# A minibinder against a bacterial class I methyltransferase

The target is a class I SAM-dependent methyltransferase from a Planctomycetota bacterium, and the sequence used here may be a single domain of the protein. The site is a patch of β-strands, flanked by a helix and by loops, where hydrophobic side chains lie among several arginines.

Target sequence: MAEGDRERWNAKHEAAWNRSPEPPDDFVLRSLARFPDPHGASALDLACGAGRHALDLARRGYLVEAWDVSPVALELLRKRATAKGLLLATRELDLATGAPLDFRRKPFQLVIAVDFLERALFADFQKLVAPGGHLVFATFTVDRPGDQPSERYCLARGELAAGLPGFETLATREADGRAGLFARRSA

Starting minibinder, 69 residues: SPYEEFSREFLEEADRKGSVDKARVSAVIEEVYDDPEEENPIALIAILYLIKDGEFKIAKKAYRKLVAQ

Predicted complex (target, then binder):
């Protein structure tokens, strides 16, 4: 990439960062209300993108790690965190390989996965969430308004109703073209 | 933690030279990610990224808080 193209690209990202970021997902906020004091619990924002959840979790007092495939998104997230006086760790990982994750990270007490669907990772949720820890997973269903994201990236109707293997379902919701699962990892 | 020692060394390098060896910082970041024995990986990785990104004053403040517990 030519130096001038990198500078223009960086300026574009800074302008995007200065726009009002999206608020945290509503199902995530409802689920987090069950934990008013994180006590420094470890949390993962999986496929974090611009990091709306990572920033919110860090503000709440979680020890936050944020994973995404885009080094650009992660750099922007780190700049946003620094500007707000928040500490968080980032990791560049391709989460859409179709293969199980190859990592040696200690499990997290809370994992957030929003607007990202890779069914091959369902087995990895058990590895990512510590025993007794929690998962909040929410994304689009085939009933989403319009035609984005493509159906291949959407949950089927009712797909989360039975929960996920290795997790005790604490709450589900399906409405308005979205579904969410709040669950605790079995011991 | 050896990673606290590496972080201190990087901050001393920054004081002396005004910069750090970013490739070496990146290698240490990967070591922290791969070490299941590290008790505070999130804080350490955050500090190392501040160092890599040239935010030395903020990194020093975070480092002092980490080691003081």
């Amino acid at each position: 990439m030519a130096e001038g193209d990198r500078e223009r690209w960086n300026a574009k990202h800074e302008a995007a960062w200065n726009r009002s970021p999206e608020p945290p997902d509503d199902f995530v906020l409802r689920s987090l209300a069950r934990f008013p004091d994180p006590h420094g619990a470890s949390a993962l924002d999986l496929a974090c993108g611009a990091g709306r959840h990572a920033l919110d979790l860090a503000r709440r007092g979680y020890l936050v790690e944020a994973w995404d495939v885009s080094p650009v998104a992660l750099e922007l997230l780190r700049k946003r965190a620094t500007a707000k006086g928040l500490l968080l760790a980032t990791r560049e990982l391709d989460l859409a390989t179709g293969a199980p994750l190859d990592f040696r990270r200690k499990p997290f007490q809370l994992v957030i996965a929003v607007d990202f669907l890779e069914r091959a990772l369902f087995a990895d949720f058990q590895k990512l969430v510590a025993p007794g820890g929690h998962l909040v997973f929410a994304t689009f269903t085939v009933d989403r308004p319009g035609d984005q994201p493509s159906e291949r990236y959407c949950l089927a109707r009712g797909e989360l109703a039975a929960g996920l293997p290795g997790f005790e379902t604490l709450a589900t919701r399906e409405a308005d073209g979205r579904a969410g699962l709040f669950a605790r990892r079995s011991a | 933690s050896p990673y606290e020692e590496f972080s201190r060394e990087f901050l001393e390098e920054a004081d002396r030279k005004g910069s750090v060896d970013k490739a070496r910082v990146s290698a240490v970041i990967e070591e922290v990610y791969d070490d299941p024995e590290e008790e505070n990986p999130i804080a350490l990785i955050a500090i190392l990224y501040l160092i890599k990104d040239g935010e030395f004053k903020i990194a020093k403040k975070a480092y002092r808080k980490l080691v003081a517990q």

All structures and binding outcomes described here are computed, and none comes from an experiment.

In the starting model, binder helix 3 lies across the site. Its I42 rests on target L63 and V64, I45 on target A89, and A46 on target L87 and L88, while Y49 and D53 meet target R78. From binder helix 2, Y33 and D34 engage target R91. Binder P36, in a loop, touches target R104, and A62 of helix 4 touches target L87. Each variant is made from the best design so far, called the reference, and is compared with it.

## Charged positions on helix 3 and the preceding loop

D53Y replaces the helix 3 aspartate that forms a salt bridge with target R78. Predicted binding is much weaker, and the starting design remains the reference. The variant cannot be placed on the target with confidence, so there are no new contacts to read. Tyrosine is bulky and neutral, which suggests that this spot needs the negative charge, the compact size, or both.

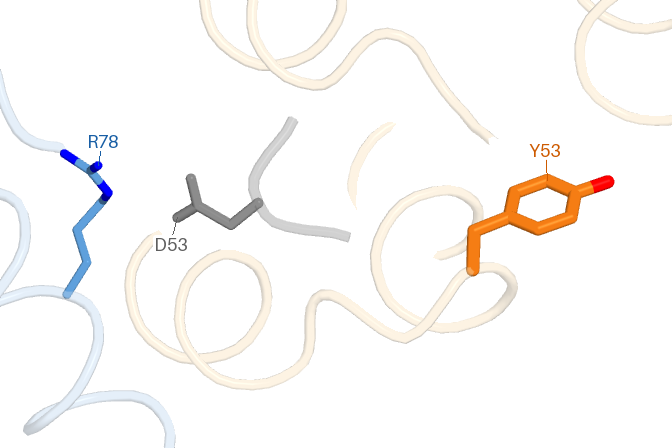
D53Y beside target R78, with the variant laid onto the reference pose; in the close-ups the old side chain is gray, the new one orange and target residues blue. Each close-up shows one of several predicted models, with close polar atoms joined by dashes; the text goes by what most predictions agree on, which may be fewer bonds.

E37R reverses a charge in the loop before helix 3, where the glutamate has no persistent contact with the target. This variant underperforms badly in silico and has no reliable bound position. The contacts do not explain why. One possibility is repulsion from the target's basic loop, which carries R104, R105 and K106.

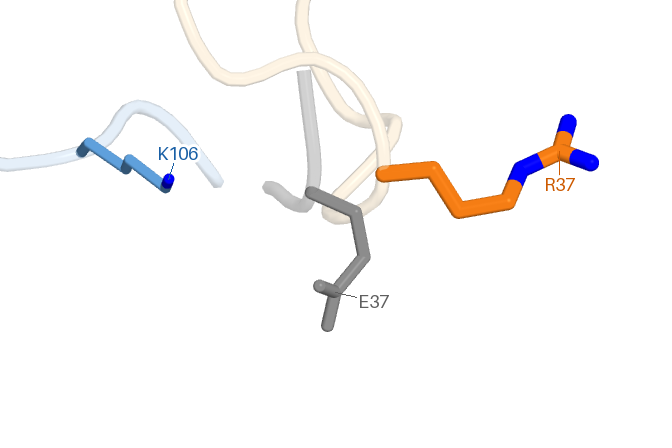
E37R and target K106, with the variant superposed on the reference pose.

## Helix 2 and the start of helix 3

Y33M and P41L come together. Binder Y33 lies against target R91 and hydrogen-bonds to the backbone of T90 and R91, while binder P41, early in helix 3, only grazes target R105. The modelled interface improves, and both changes enter the reference. M33 keeps the contact with R91 without the hydrogen bonds, and L41 sits more fully against R105. Both may suit the aliphatic stems of these arginines, although this variant cannot apportion the credit.

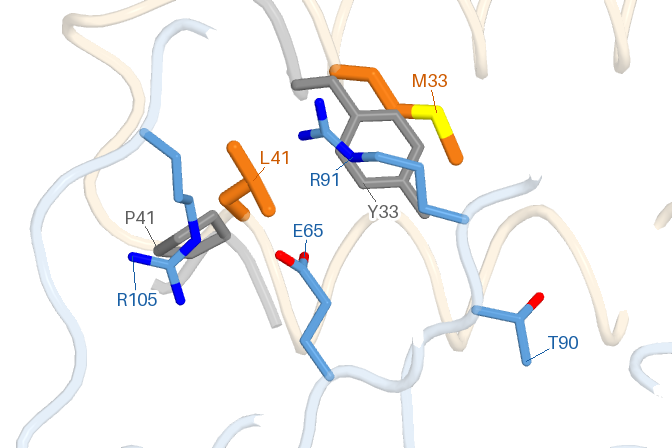
Y33M and P41L with target E65, T90, R91 and R105.

## Along helix 3

L50V shortens a helix 3 leucine that just brushes target T82 and L87. The result is a far poorer predicted binder, with no dependable pose, and the leucine stays. Such light contacts hardly account for the loss. Valine is β-branched and less comfortable in a helix, so the change may disturb the binder's own structure.

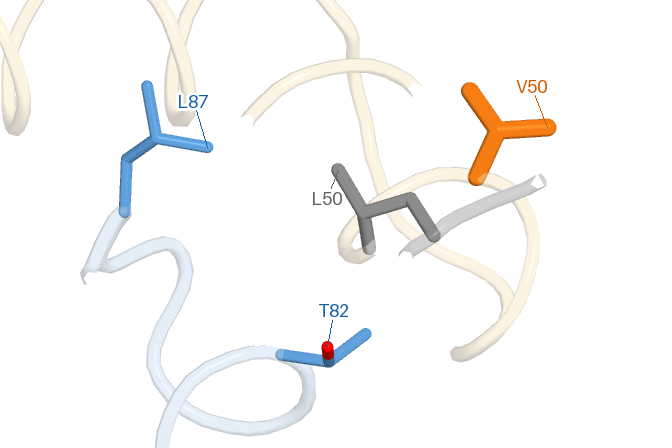
L50V overlaid on the reference pose, near target T82 and L87.

The next variant combines I42T with Y49I. Binder I42 lies over target L63, V64 and E65, and binder Y49 leans on target R78. Predicted binding is weaker, so neither change is kept. T42 still touches L63 and V64 and hydrogen-bonds to target E65 and R105, while I49 reaches target T90 as well as R78. Binder A46 also gains contact with target A89, and binder I58 with target T82. The added contacts may fail to repay the lost hydrophobic bulk, but the two changes cannot be separated here.

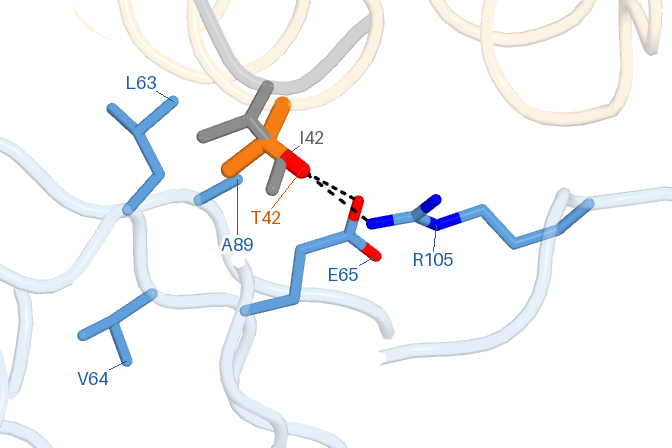
I42T among target L63, V64, E65, A89 and R105.

L50R puts a long, charged side chain in place of the leucine that skims target T82 and L87. The modelled interface deteriorates sharply, leaving no trustworthy placement, and the change is dropped. Arginine is a good helix former, so helix preference alone cannot explain both this result and that of valine. A need for leucine's particular hydrophobic shape would fit both.

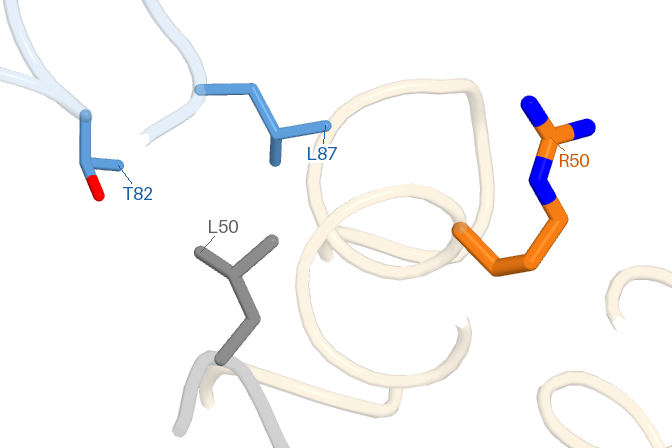
L50R with target T82 and L87, shown on the reference pose.

L41M and A46L alter two helix 3 residues: L41, which rests against target R105, and A46, which faces target L87 and L88. Together they are predicted to diminish binding greatly, and the reference stands. No convincing complex emerges. Crowding at position 46 is a plausible cause, since leucine is much larger than alanine, though the methionine could also contribute.

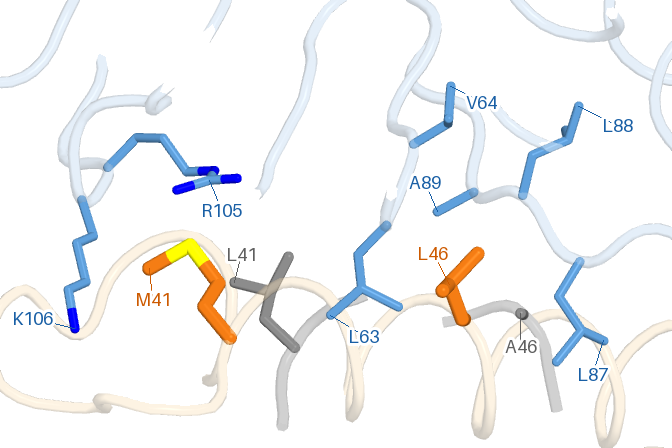
A46L and L41M with target L63, V64, L87, L88, A89, R105 and K106.

## Facing the target segment from L87 to R91

D34E lengthens an acidic side chain on helix 2 that, in the current reference, makes only glancing contact with target R104. The variant is a poorer predicted binder and is set aside. E34 does form a salt bridge with target R91, so the contacts alone would suggest the opposite outcome. Perhaps ordering the longer side chain costs more than the ion pair returns.

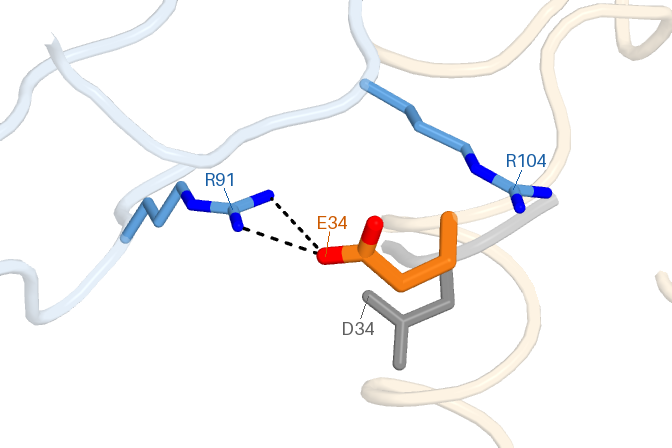
D34E with target R91 and R104.

A46L now appears alone, enlarging the alanine that sits against target L87 and L88. Predicted binding is far weaker, again without a credible pose, and A46 is retained. This change is therefore enough to cause a large loss without L41M. The likely reading is that helix 3 approaches the target too closely here to fit a leucine.

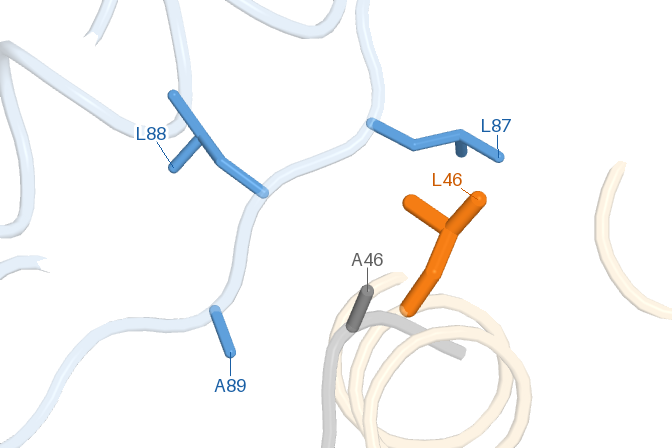
A46L opposite target L87, L88 and A89.

L50I exchanges the leucine at the fringe of target T82 and L87 for its isomer. In silico it underperforms by a wide margin, its position on the target is unresolved, and the reference is unchanged. Size and hydrophobicity are essentially preserved, which points to shape. Taken with valine and arginine, this suggests that L50 has a precise fit, possibly within the binder's own fold.

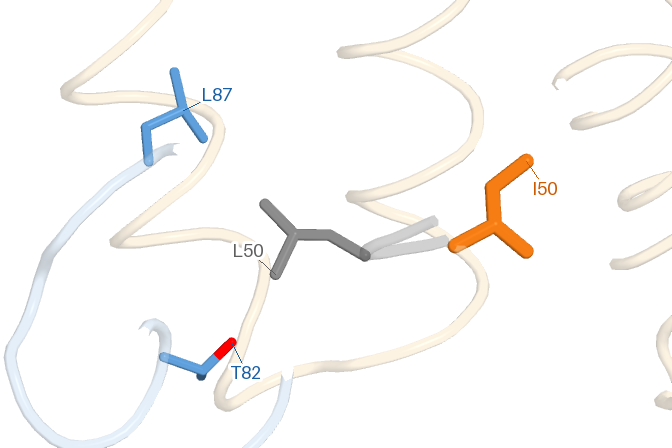
L50I beside target T82 and L87, with the variant placed on the reference pose.

M33Y returns the original tyrosine to helix 2, where methionine lies along target R91. Predicted binding is essentially unchanged, so M33 stays. The tyrosine touches R91 and hydrogen-bonds to the backbone of target T90. Elsewhere, binder L41 gains contact with target E65, and binder E55 loses contact with target T82. Either side chain seems adequate at position 33, which implies that P41L supplied most of the earlier paired gain.

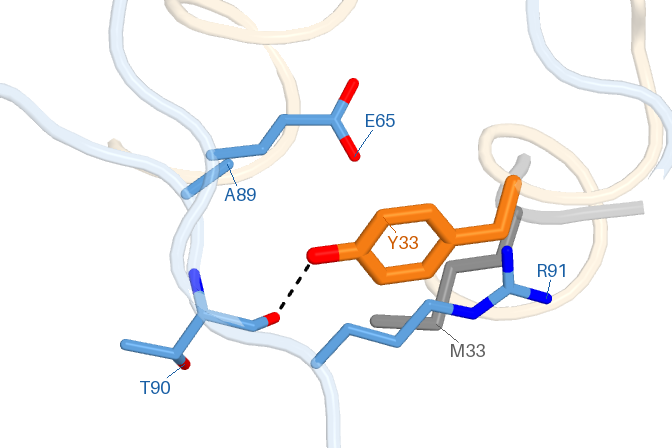
M33Y with target E65, A89, T90 and R91.

Y49Q replaces the helix 3 ring that leans on target R78 with a slimmer, polar side chain. The modelled interface improves greatly, and this variant becomes the reference. Q49 keeps the R78 contact, reaches target T90, and hydrogen-bonds to both its backbone and its side chain. Binder I42 now also meets target S42 and F108, and binder A46 meets target A89. An amide can both donate and accept hydrogen bonds, so glutamine probably anchors itself on T90 while letting the helix settle more snugly.

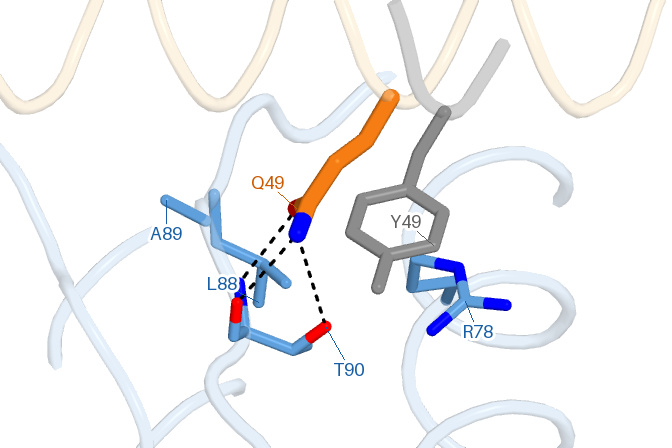
Y49Q with target R78, L88, A89 and T90.

## Helix 3 and the target's basic loop

L41P restores the starting proline in place of the leucine lying against target R105. The change is predicted to boost binding and is carried forward. P41 now makes a fuller contact with R105 than it did at the start, and the backbone of binder M33 gains a hydrogen bond to that arginine. Proline is often well suited to the first turn of a helix. Since leucine appeared helpful earlier, the preference here probably depends on the surroundings, including how Q49 seats the helix.

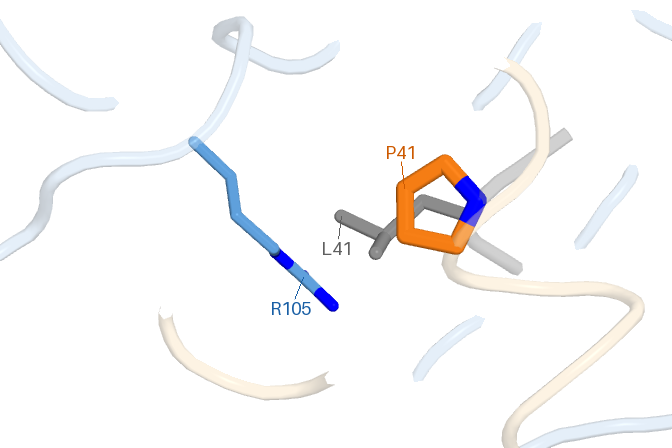
L41P next to target R105.

D35G and Q49L are made together. Binder D35, in a loop, only brushes target R105, whereas Q49 touches target R78 and is hydrogen-bonded to T90. The pair underperforms in silico and is not kept. G35 remains in marginal contact with R105. L49 lies against target R78, A89 and T90 but cannot make the amide's hydrogen bonds, and the bond from the M33 backbone to R105 also disappears. Losing the polar link to T90 is a likely cause, although a more flexible, less acidic loop may share the blame.

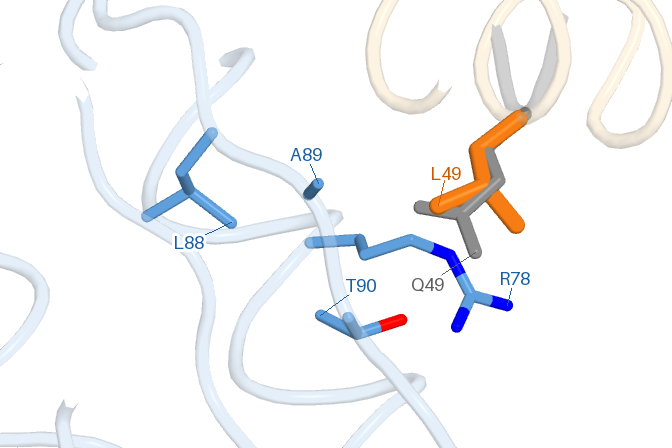
Q49L with target R78, L88, A89 and T90.

I42T, this time alone, changes an isoleucine that now nestles among target S42, L63, V64, E65 and F108. The modelled interface deteriorates, and I42 remains. Threonine keeps L63, V64 and E65 and hydrogen-bonds to E65 and R105, but it no longer reaches S42 or F108, and binder M33 loses its backbone bond to R105. Filling this largely hydrophobic patch seems to be worth more than the new polar contacts, consistent with the earlier variant containing I42T.

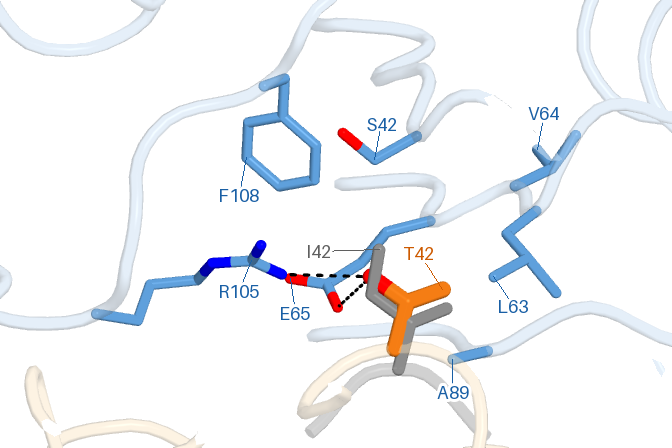
I42T surrounded by target S42, L63, V64, E65, A89, R105 and F108.

P41A substitutes alanine for the proline that meets target R105. Predicted binding holds about level, and the reference keeps its proline. Alanine makes the same contact, so a compact nonpolar side chain appears sufficient here, with no special need for the ring.

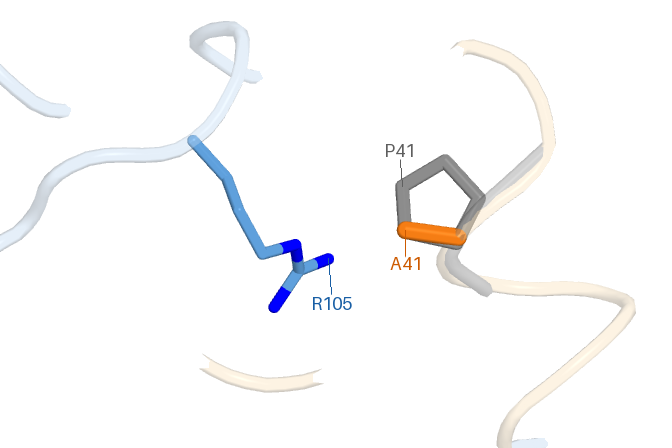
P41A beside target R105.

## The interface as a whole

The best design overall is the reference established by L41P. It differs from the start only by Y33M and Y49Q, and it is a far better predicted binder, with a confidently modelled interface.

Final sequence: SPYEEFSREFLEEADRKGSVDKARVSAVIEEVMDDPEEENPIALIAILQLIKDGEFKIAKKAYRKLVAQ

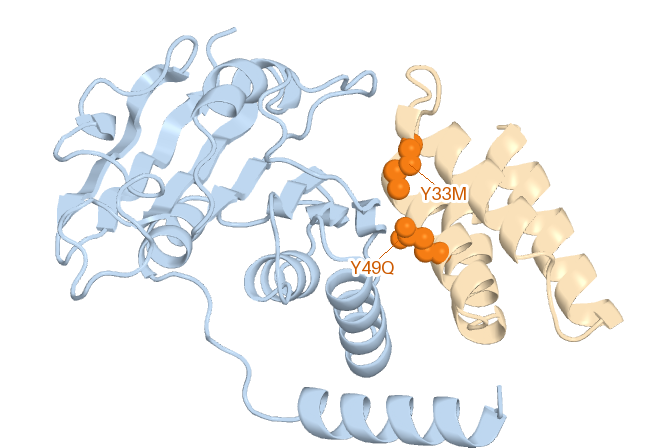
The whole final complex, with the target pale blue, the binder pale orange and the side chains that differ from the start as orange spheres.

The predictions favor a helix laid closely along the target's strands, with a hydrophobic face supported by well-placed polar groups. On the binder, isoleucine at 42 fills the patch around target L63, V64 and F108, I45 covers target A89, and a small alanine at 46 fits against target L87 to A89, with A62 also meeting L87. Glutamine at 49, hydrogen-bonded to target T90, gives the clearest predicted gain. Aspartates at 53 and 34 pair with target R78 and R91, respectively, and binder E55 rests on target T82.

There is some latitude at binder position 33, where methionine and tyrosine fare alike against target R91, and at 41, where proline or alanine suits target R105 once Q49 is present. The predictions disfavor leucine's bulk at 46, threonine at 42, tyrosine at 53, the longer acid at 34, arginine at 37 and every tested replacement of L50. Those last two positions have little or no contact with the target, yet the models favor keeping E37 acidic and position 50 a leucine.